Student: The target is cytochrome c oxidase assembly factor 5 from Galdieria: MGKSCKGLFDELVRCLSNSDCVKNHPDRKTALKDCAKSNGSDVSDYCKGVRDSYYKCRRAAFDMRKRISGVPGY

The starting binder is an antibody Fv: VH: EVHLLESGGNLVQPGGSLRLSCAASGFTSSDSIMSWVRQAPGKGLEWVSGVLLDRGTTDYADAVKGRFTITRDNSKNTLYLQMNSLRAEDTAIYYCAKFYVFSVFDDSDSWGQGTLVTVSS VL: DIQMTQSPSSLSASVGDRVTITCQASQDTNFMFAWYQQKPGKAPELRIYDDSLLNTGVPSRFSGSGSGTDFTFTISSLQPEDIATYYCQQLKRFPFTFGPGTKVDIK

This is the structural model for those sequences.
């Protein structure tokens, strides 16, 4: 089984939801999406670290399936 | 904002060849995946081929392996699909699509309008 | 390859009805999963990404739920402009397979 990113996803949602960025965001439906992109002080350094870990987790999950490099789809 | 424009769709005979182009304008993240997706008349969407932009890794649907080649010209921000040994079942609208698979919470898919390929005697 | 199934293949509902479409993946998609709306003669448009997140500008009547292998797309109050075919897609690994589609009509 490849590593599940669920723990990182849940923590990212939690830390973004508590951020000043989300709390002050004008649109509840897009707040998490918009604030996940923030590089400002309205999202904590801890939460930015969780974001980077979640990105790396998703990247690793995609790359985990072995492929023959440089050979189209064979 | 990314805009995708396909071209090169045409009527060809079985066994023929055709090259599709997809011109991209606007910002393109290096960790996105550009793909060709086709839709035969009255049918569903079928992923055909893709390239992971930062690695150059490519892959193909089984139905087109060995006949189609995806390439990219980074200097022109253009994706190509070389289609050889065309068959009637390759008849479809071919869409160029850009997927931001790895971006956190990113909604950034982009699709072109499609270009029609008809393979008929 | 990850196989995608979708149910139902078609449905008809009245304006204002709650519409539910399901999708199953043969393997865990690890949040790399999306829902598209396609109107006749047009390219698909992203509605839901990362399992449950609404794309920018998508009306709040659309929602996605589920995770892993089992996913649900919901329109809480069907509107005439929602007539379309809906597709799920996994983006965890090549080939980025789509579900077979669900055609939604107004009766």
């Amino acid at each position: 089984m490849g590593k599940s990113c669920k723990g990182l996803f849940d923590e990212l949602v939690r830390c973004l939801s508590n951020s000043d960025c989300v709390k002050n965001h004008p649109d509840r439906k897009t707040a998490l999406k918009d604030c996940a992109k923030s590089n400002g002080s309205d999202v904590s350094d801890y939460c930015k670290g969780v974001r980077d870990s979640y990105y790396k987790c998703r990247r690793a999950a995609f790359d985990m399936r072995k492929r023959i490099s440089g050979v189209p789809g064979y | 904002e990314v805009h995708l424009l396909e071209s090169g769709g045409n009527l060809v005979q079985p066994g023929g060849s055709l090259r599709l182009s997809c011109a991209a304008s606007g910002f393109t993240s290096s960790d996105s995946i550009m793909s060709w997706v086709r839709q035969a008349p009255g049918k569903g969407l079928e992923w055909v081929s893709g390239v992971l932009l930062d690695r150059g890794t490519t892959d193909y649907a089984d139905a087109v392996k060995g006949r189609f080649t995806i390439t990219r010209d980074n200097s022109k921000n253009t994706l190509y699909l070389q289609m050889n040994s065309l068959r009637a079942e390759d008849t479809a609208i071919y869409y160029c699509a850009k997927f931001y698979v790895f971006s956190v919470f990113d909604d950034s898919d982009s699709w072109g309008q499609g270009t029609l390929v008809t393979v008929s005697s | 390859d990850i196989q995608m199934t979708q149910s139902p293949s078609s449905l008809s509902a009245s304006v204002g009805d709650r519409v539910t479409i399901t999708c199953q993946a043969s393997q865990d998609t690890n949040f790399m999963f999306a829902w598209y709306q396609q109107k006749p003669g047009k390219a698909p448009e992203l509605r839901i990404y990362d399992d449950s997140l609404l794309n920018t500008g998508v009306p709040s009547r659309f929602s996605g739920s589920g995770s892993g292998t089992d996913f649900t797309f919901t329109i809480s109050s069907l509107q005439p402009e929602d007539i379309a075919t809906y597709y799920c897609q996994q983006l965890k690994r090549f080939p980025f397979t789509f579900g077979p589609g669900t055609k939604v009509d107004i009766k």

How does it sit?

Tutor: All structures and binding effects here are computed, not measured. Numbering is sequential along each chain, with HC and LC marking the antibody's heavy and light chains. HC CDR3 lies across the target's helices, with HC F105 among target F9, L12, L16 and A36. Several binder side chains surround target loop residue F62, while binder aspartates pair with target K33, R58, R59 and R67.

Student: Is the LC R93S mutant predicted to bind more strongly?

Tutor: No, it appears comparable. Serine keeps this CDR3 position against target R65 and removes a clash of positive charges, which apparently costs little to begin with.

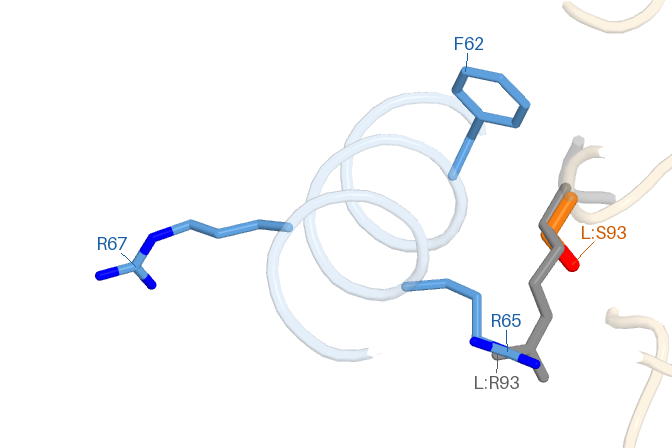
LC R93S near target F62, R65 and R67, with the old side chain gray, the new one orange and the target's residues blue. Throughout, dashed lines are the polar contacts of just the one model drawn; the description keeps to bonds found in a majority of the models.

Student: Does HC D31H leave the modelled target bound more firmly than the parent sequence does?

Tutor: No, less firmly. The CDR1 aspartate hydrogen-bonds to target Y55, whereas histidine only rests against it. HC V104 also loses Y55, so weaker anchoring of that tyrosine may be responsible.

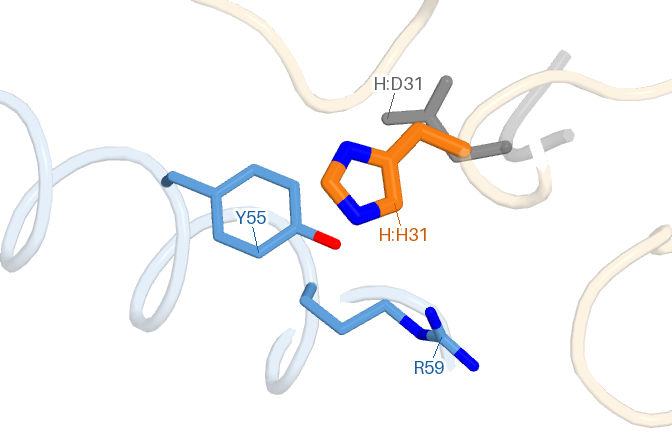
HC D31H with target Y55 and R59.

Student: Could HC F105Y boost predicted binding?

Tutor: No, it likely stays level. Tyrosine leaves the hydrophobic patch around target F9 and L12 for K33, perhaps because its hydroxyl prefers polar surroundings. HC V104 picks up target A36 and K37, which may compensate.

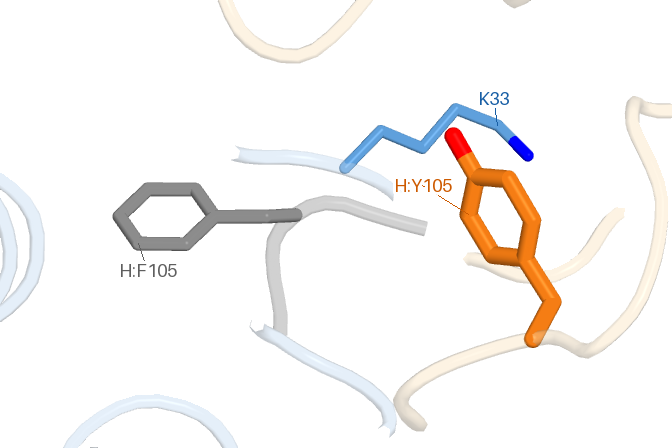
HC F105Y with target K33, the old binder laid onto the new pose.

Student: True or false: HC F102G + LC F33L + LC K92R would favor predicted binding.

Tutor: False; it would disfavor it. HC F102 lies against target Y55, R59 and F62, while glycine only grazes Y55. The LC positions have little or no target contact either way. The missing ring is the likeliest cause, though it isn't isolated.

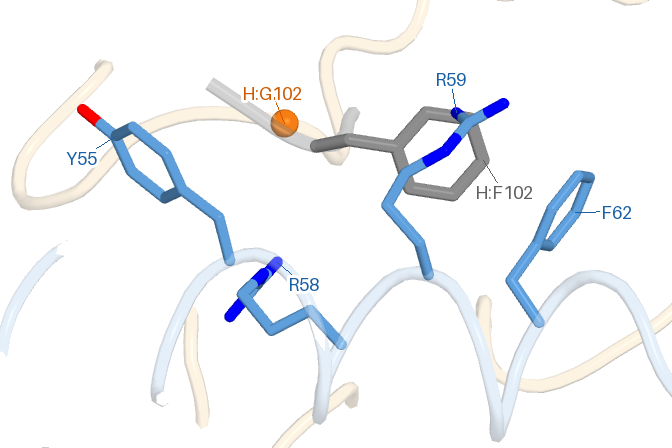
HC F102G with target Y55, R58, R59 and F62.

Student: For predicted binding, is HC S103T an upgrade or a downgrade?

Tutor: Neither; a sideways move. Serine skims target Y55 and R58, and threonine just Y55, so the added methyl seems to have little to grip.

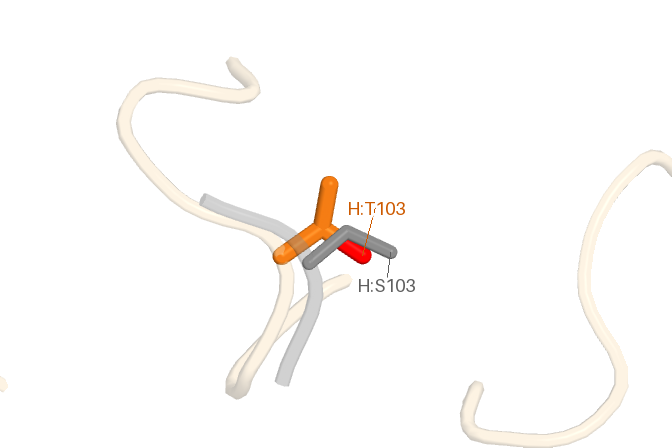
HC S103T, with no target residue close enough to draw.

Student: Is LC T56D tolerated without loss of predicted affinity?

Tutor: Yes, with affinity essentially unchanged. This CDR2 position trades a hydrogen bond to target K33 for a salt bridge. Water competes for surface charges, which may explain why that brings no gain.

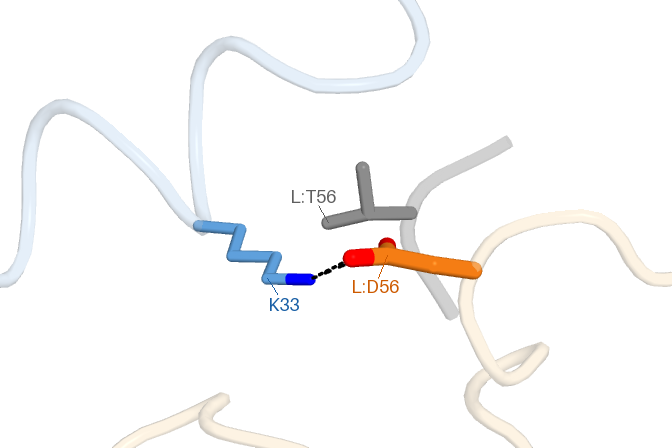
LC T56D with target K33.

Student: Is HC F102Y + LC M32F + LC F94A predicted to bind more strongly?

Tutor: Yes, it appears to, and it becomes the parent sequence. The pose shifts. HC Y102 keeps the old ring's partners and adds target R58. LC F32, in CDR1, extends beyond methionine's contact with R58 to target A61 and F62. LC A94 gives up F62 but meets target M64 and forms a backbone-to-backbone hydrogen bond with D63. Shrinking one side chain while enlarging another may seat this target loop better, but no single edit can take the credit.

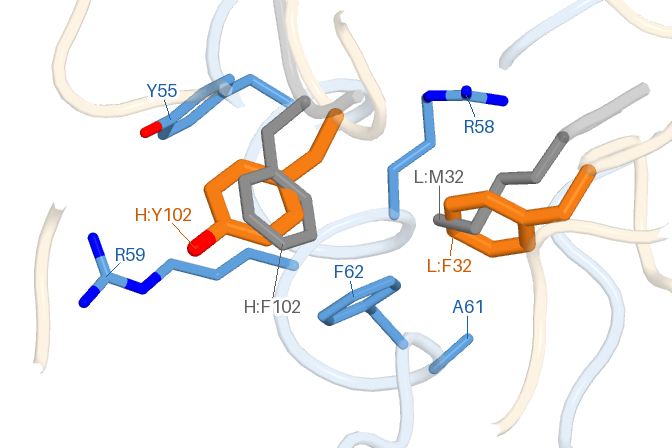
HC F102Y and LC M32F with target Y55, R58, R59, A61 and F62.

Student: Does HC Y102P + LC D28E + LC F96Y hold the modelled target more firmly?

Tutor: No, far less firmly, and no reliable pose emerges. Proline removes a central aromatic ring and constrains the backbone, while LC Y96 brings a hydroxyl to a position touching target F62 and M64. LC D28 has no steady contact to lose. The blame can't be apportioned.

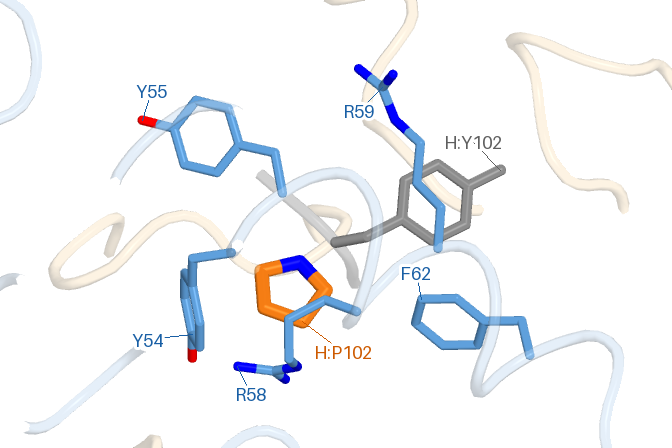
HC Y102P with target Y54, Y55, R58, R59 and F62.

Student: Could HC F105L boost predicted binding?

Tutor: No, it likely reduces it. Leucine keeps target F9, L12 and A36 but no longer reaches L16. Since tyrosine holds level in the earlier background, a large aromatic may suit this position better than a smaller aliphatic.

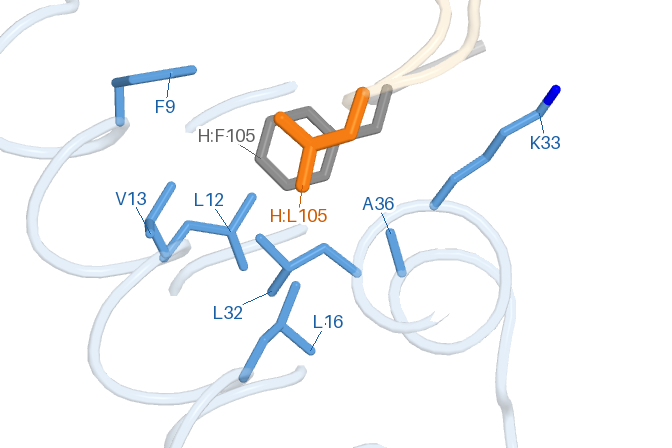
HC F105L with target F9, L12, V13, L16, L32, K33 and A36.

Student: True or false: HC G50V would favor predicted binding.

Tutor: False; it would strongly disfavor it, leaving the pose uncertain. This CDR2 glycine just brushes target M64. A branched side chain may crowd that residue or the antibody's own loops.

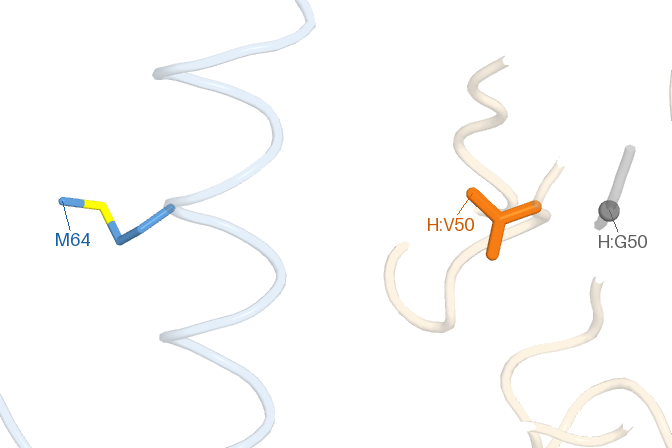
HC G50V with target M64.

Student: Is HC D59E + HC V101M + LC N30S a predicted upgrade or downgrade?

Tutor: A large downgrade, without a dependable pose. In the parent sequence, HC V101 touches target F62 and hydrogen-bonds to R58 through its backbone, LC N30 bonds to the backbone of target K3 and C5, and HC D59 skims M64. Longer methionine might crowd F62, but the edits can't be separated.

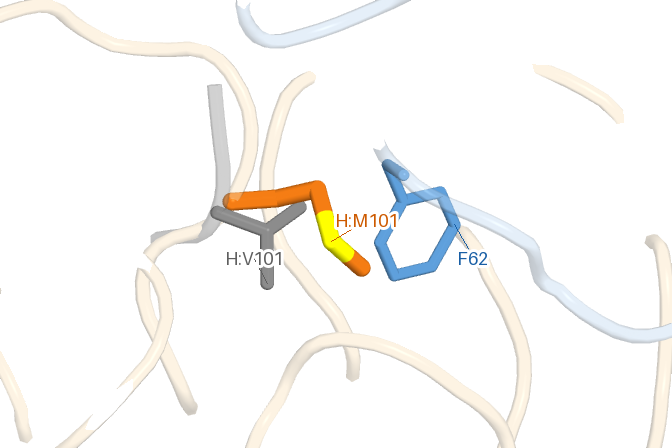
HC V101M with target F62.

Student: Is LC N30D tolerated without loss of predicted affinity?

Tutor: Yes, with affinity about the same. Aspartate lacks asparagine's donor group, loses the bonds to target K3 and C5, and only grazes C5, R58 and A61. Those bonds therefore look dispensable.

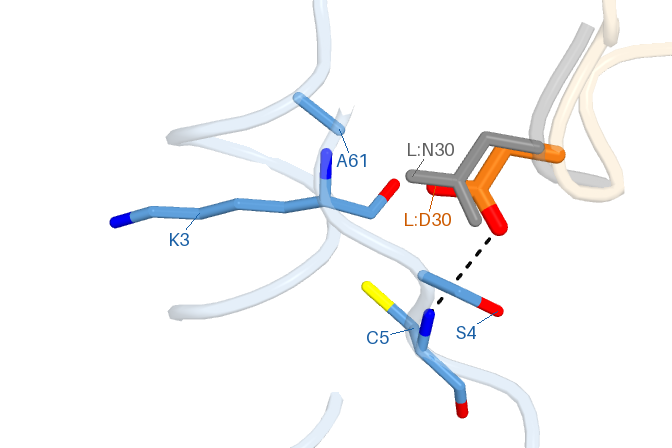
LC N30D with target K3, S4, C5 and A61.

Student: Is HC Y102M predicted to bind more strongly?

Tutor: No, it appears to bind far more weakly, with no trustworthy pose. This edit stands alone, suggesting that a flexible hydrophobic chain can't replace a flat ring among target Y55, R58, R59 and F62. Rings can stack with both aromatics and arginines.

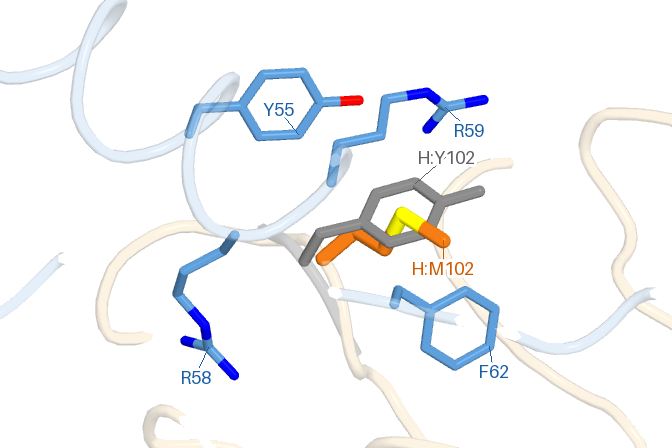
HC Y102M with target Y55, R58, R59 and F62.

Student: Does LC K92V leave the modelled target bound more firmly?

Tutor: No, about as firmly. The hydrogen bond to target A61's backbone goes, as does LC F32's contact with A61. The backbone-to-backbone bond with target D63 survives, and may be what matters here.

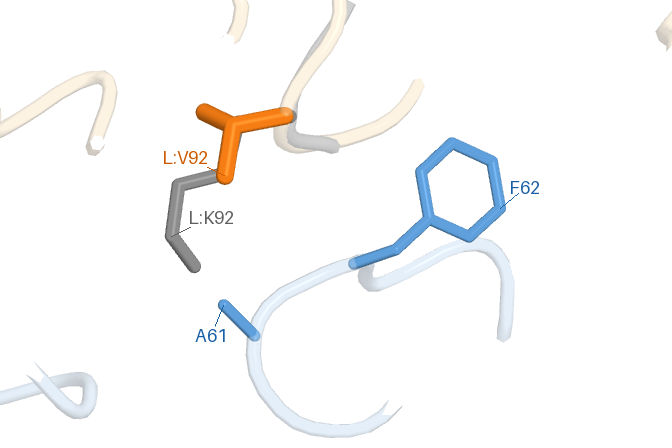
LC K92V with target A61 and F62.

Student: Could LC F31I boost predicted binding?

Tutor: Yes, it likely does, and it is carried into the parent sequence. This CDR1 isoleucine keeps the contacts with target K6 and F9 and the backbone hydrogen bond to R58, and adds C5. HC F105 also reaches target V13, and LC K92 settles against A61. The compact, branched chain may let the helix sit closer.

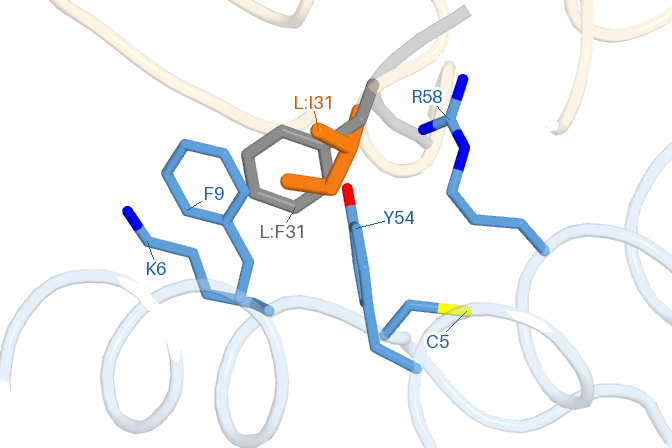
LC F31I with target C5, K6, F9, Y54 and R58.

Student: True or false: HC V101M + LC F32Y + LC Y49M would favor predicted binding.

Tutor: False; it would sharply disfavor it, and no convincing pose remains. HC V101 and LC F32 both touch target F62, where extra length or a hydroxyl might not fit. Framework residue LC Y49 only skims target K33. Both mutants containing HC V101M fare badly, which makes it suspect without isolating it.

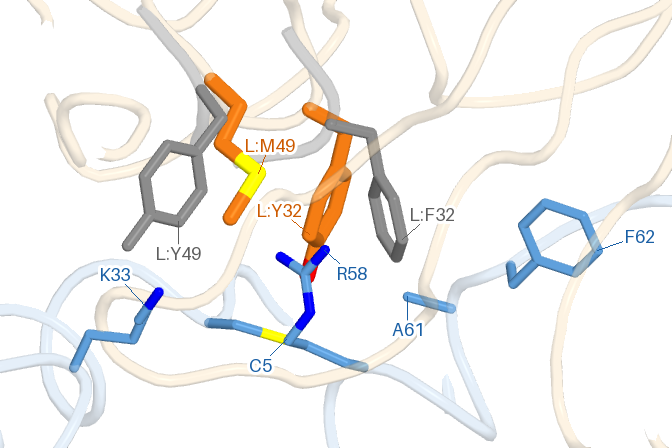
LC F32Y and LC Y49M with target C5, K33, R58, A61 and F62, the mutant laid onto the earlier design's pose.

Student: Which design comes out best?

Tutor: The one carrying HC F102Y + LC F31I + LC M32F + LC F94A. It is predicted to bind far better than the start, though its modelled interface is only moderately certain.

Its sequence is: VH: EVHLLESGGNLVQPGGSLRLSCAASGFTSSDSIMSWVRQAPGKGLEWVSGVLLDRGTTDYADAVKGRFTITRDNSKNTLYLQMNSLRAEDTAIYYCAKFYVYSVFDDSDSWGQGTLVTVSS VL: DIQMTQSPSSLSASVGDRVTITCQASQDTNIFFAWYQQKPGKAPELRIYDDSLLNTGVPSRFSGSGSGTDFTFTISSLQPEDIATYYCQQLKRAPFTFGPGTKVDIK

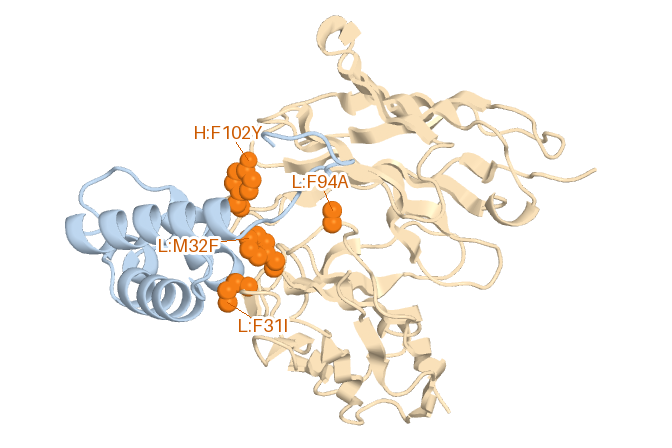
The final complex, with the target pale blue, the binder pale orange and side chains that differ from the start as orange spheres.

Student: So what does this target want from a binder?

Tutor: The predictions favor an aromatic ring at HC 102, among target Y55, R58, R59 and F62, and another at HC 105, where phenylalanine covers the patch around target F9, L12 and L16. They favor compact, hydrophobic isoleucine at LC 31, against target C5, K6 and F9. LC F32 with small LC A94, introduced alongside HC Y102, suits the target's surface from A61 to M64. They also favor keeping HC D31 as a hydrogen-bond partner for target Y55 and leaving HC 50 as glycine.

Binder aspartates meet the target's basic residues, but the charge changes at LC 30, 56, 92 and 93 bring no predicted gain. The predictions argue against removing the ring at HC 102, shrinking HC 105 to leucine, putting valine at HC 50 and, more tentatively, lengthening HC V101 beside target F62.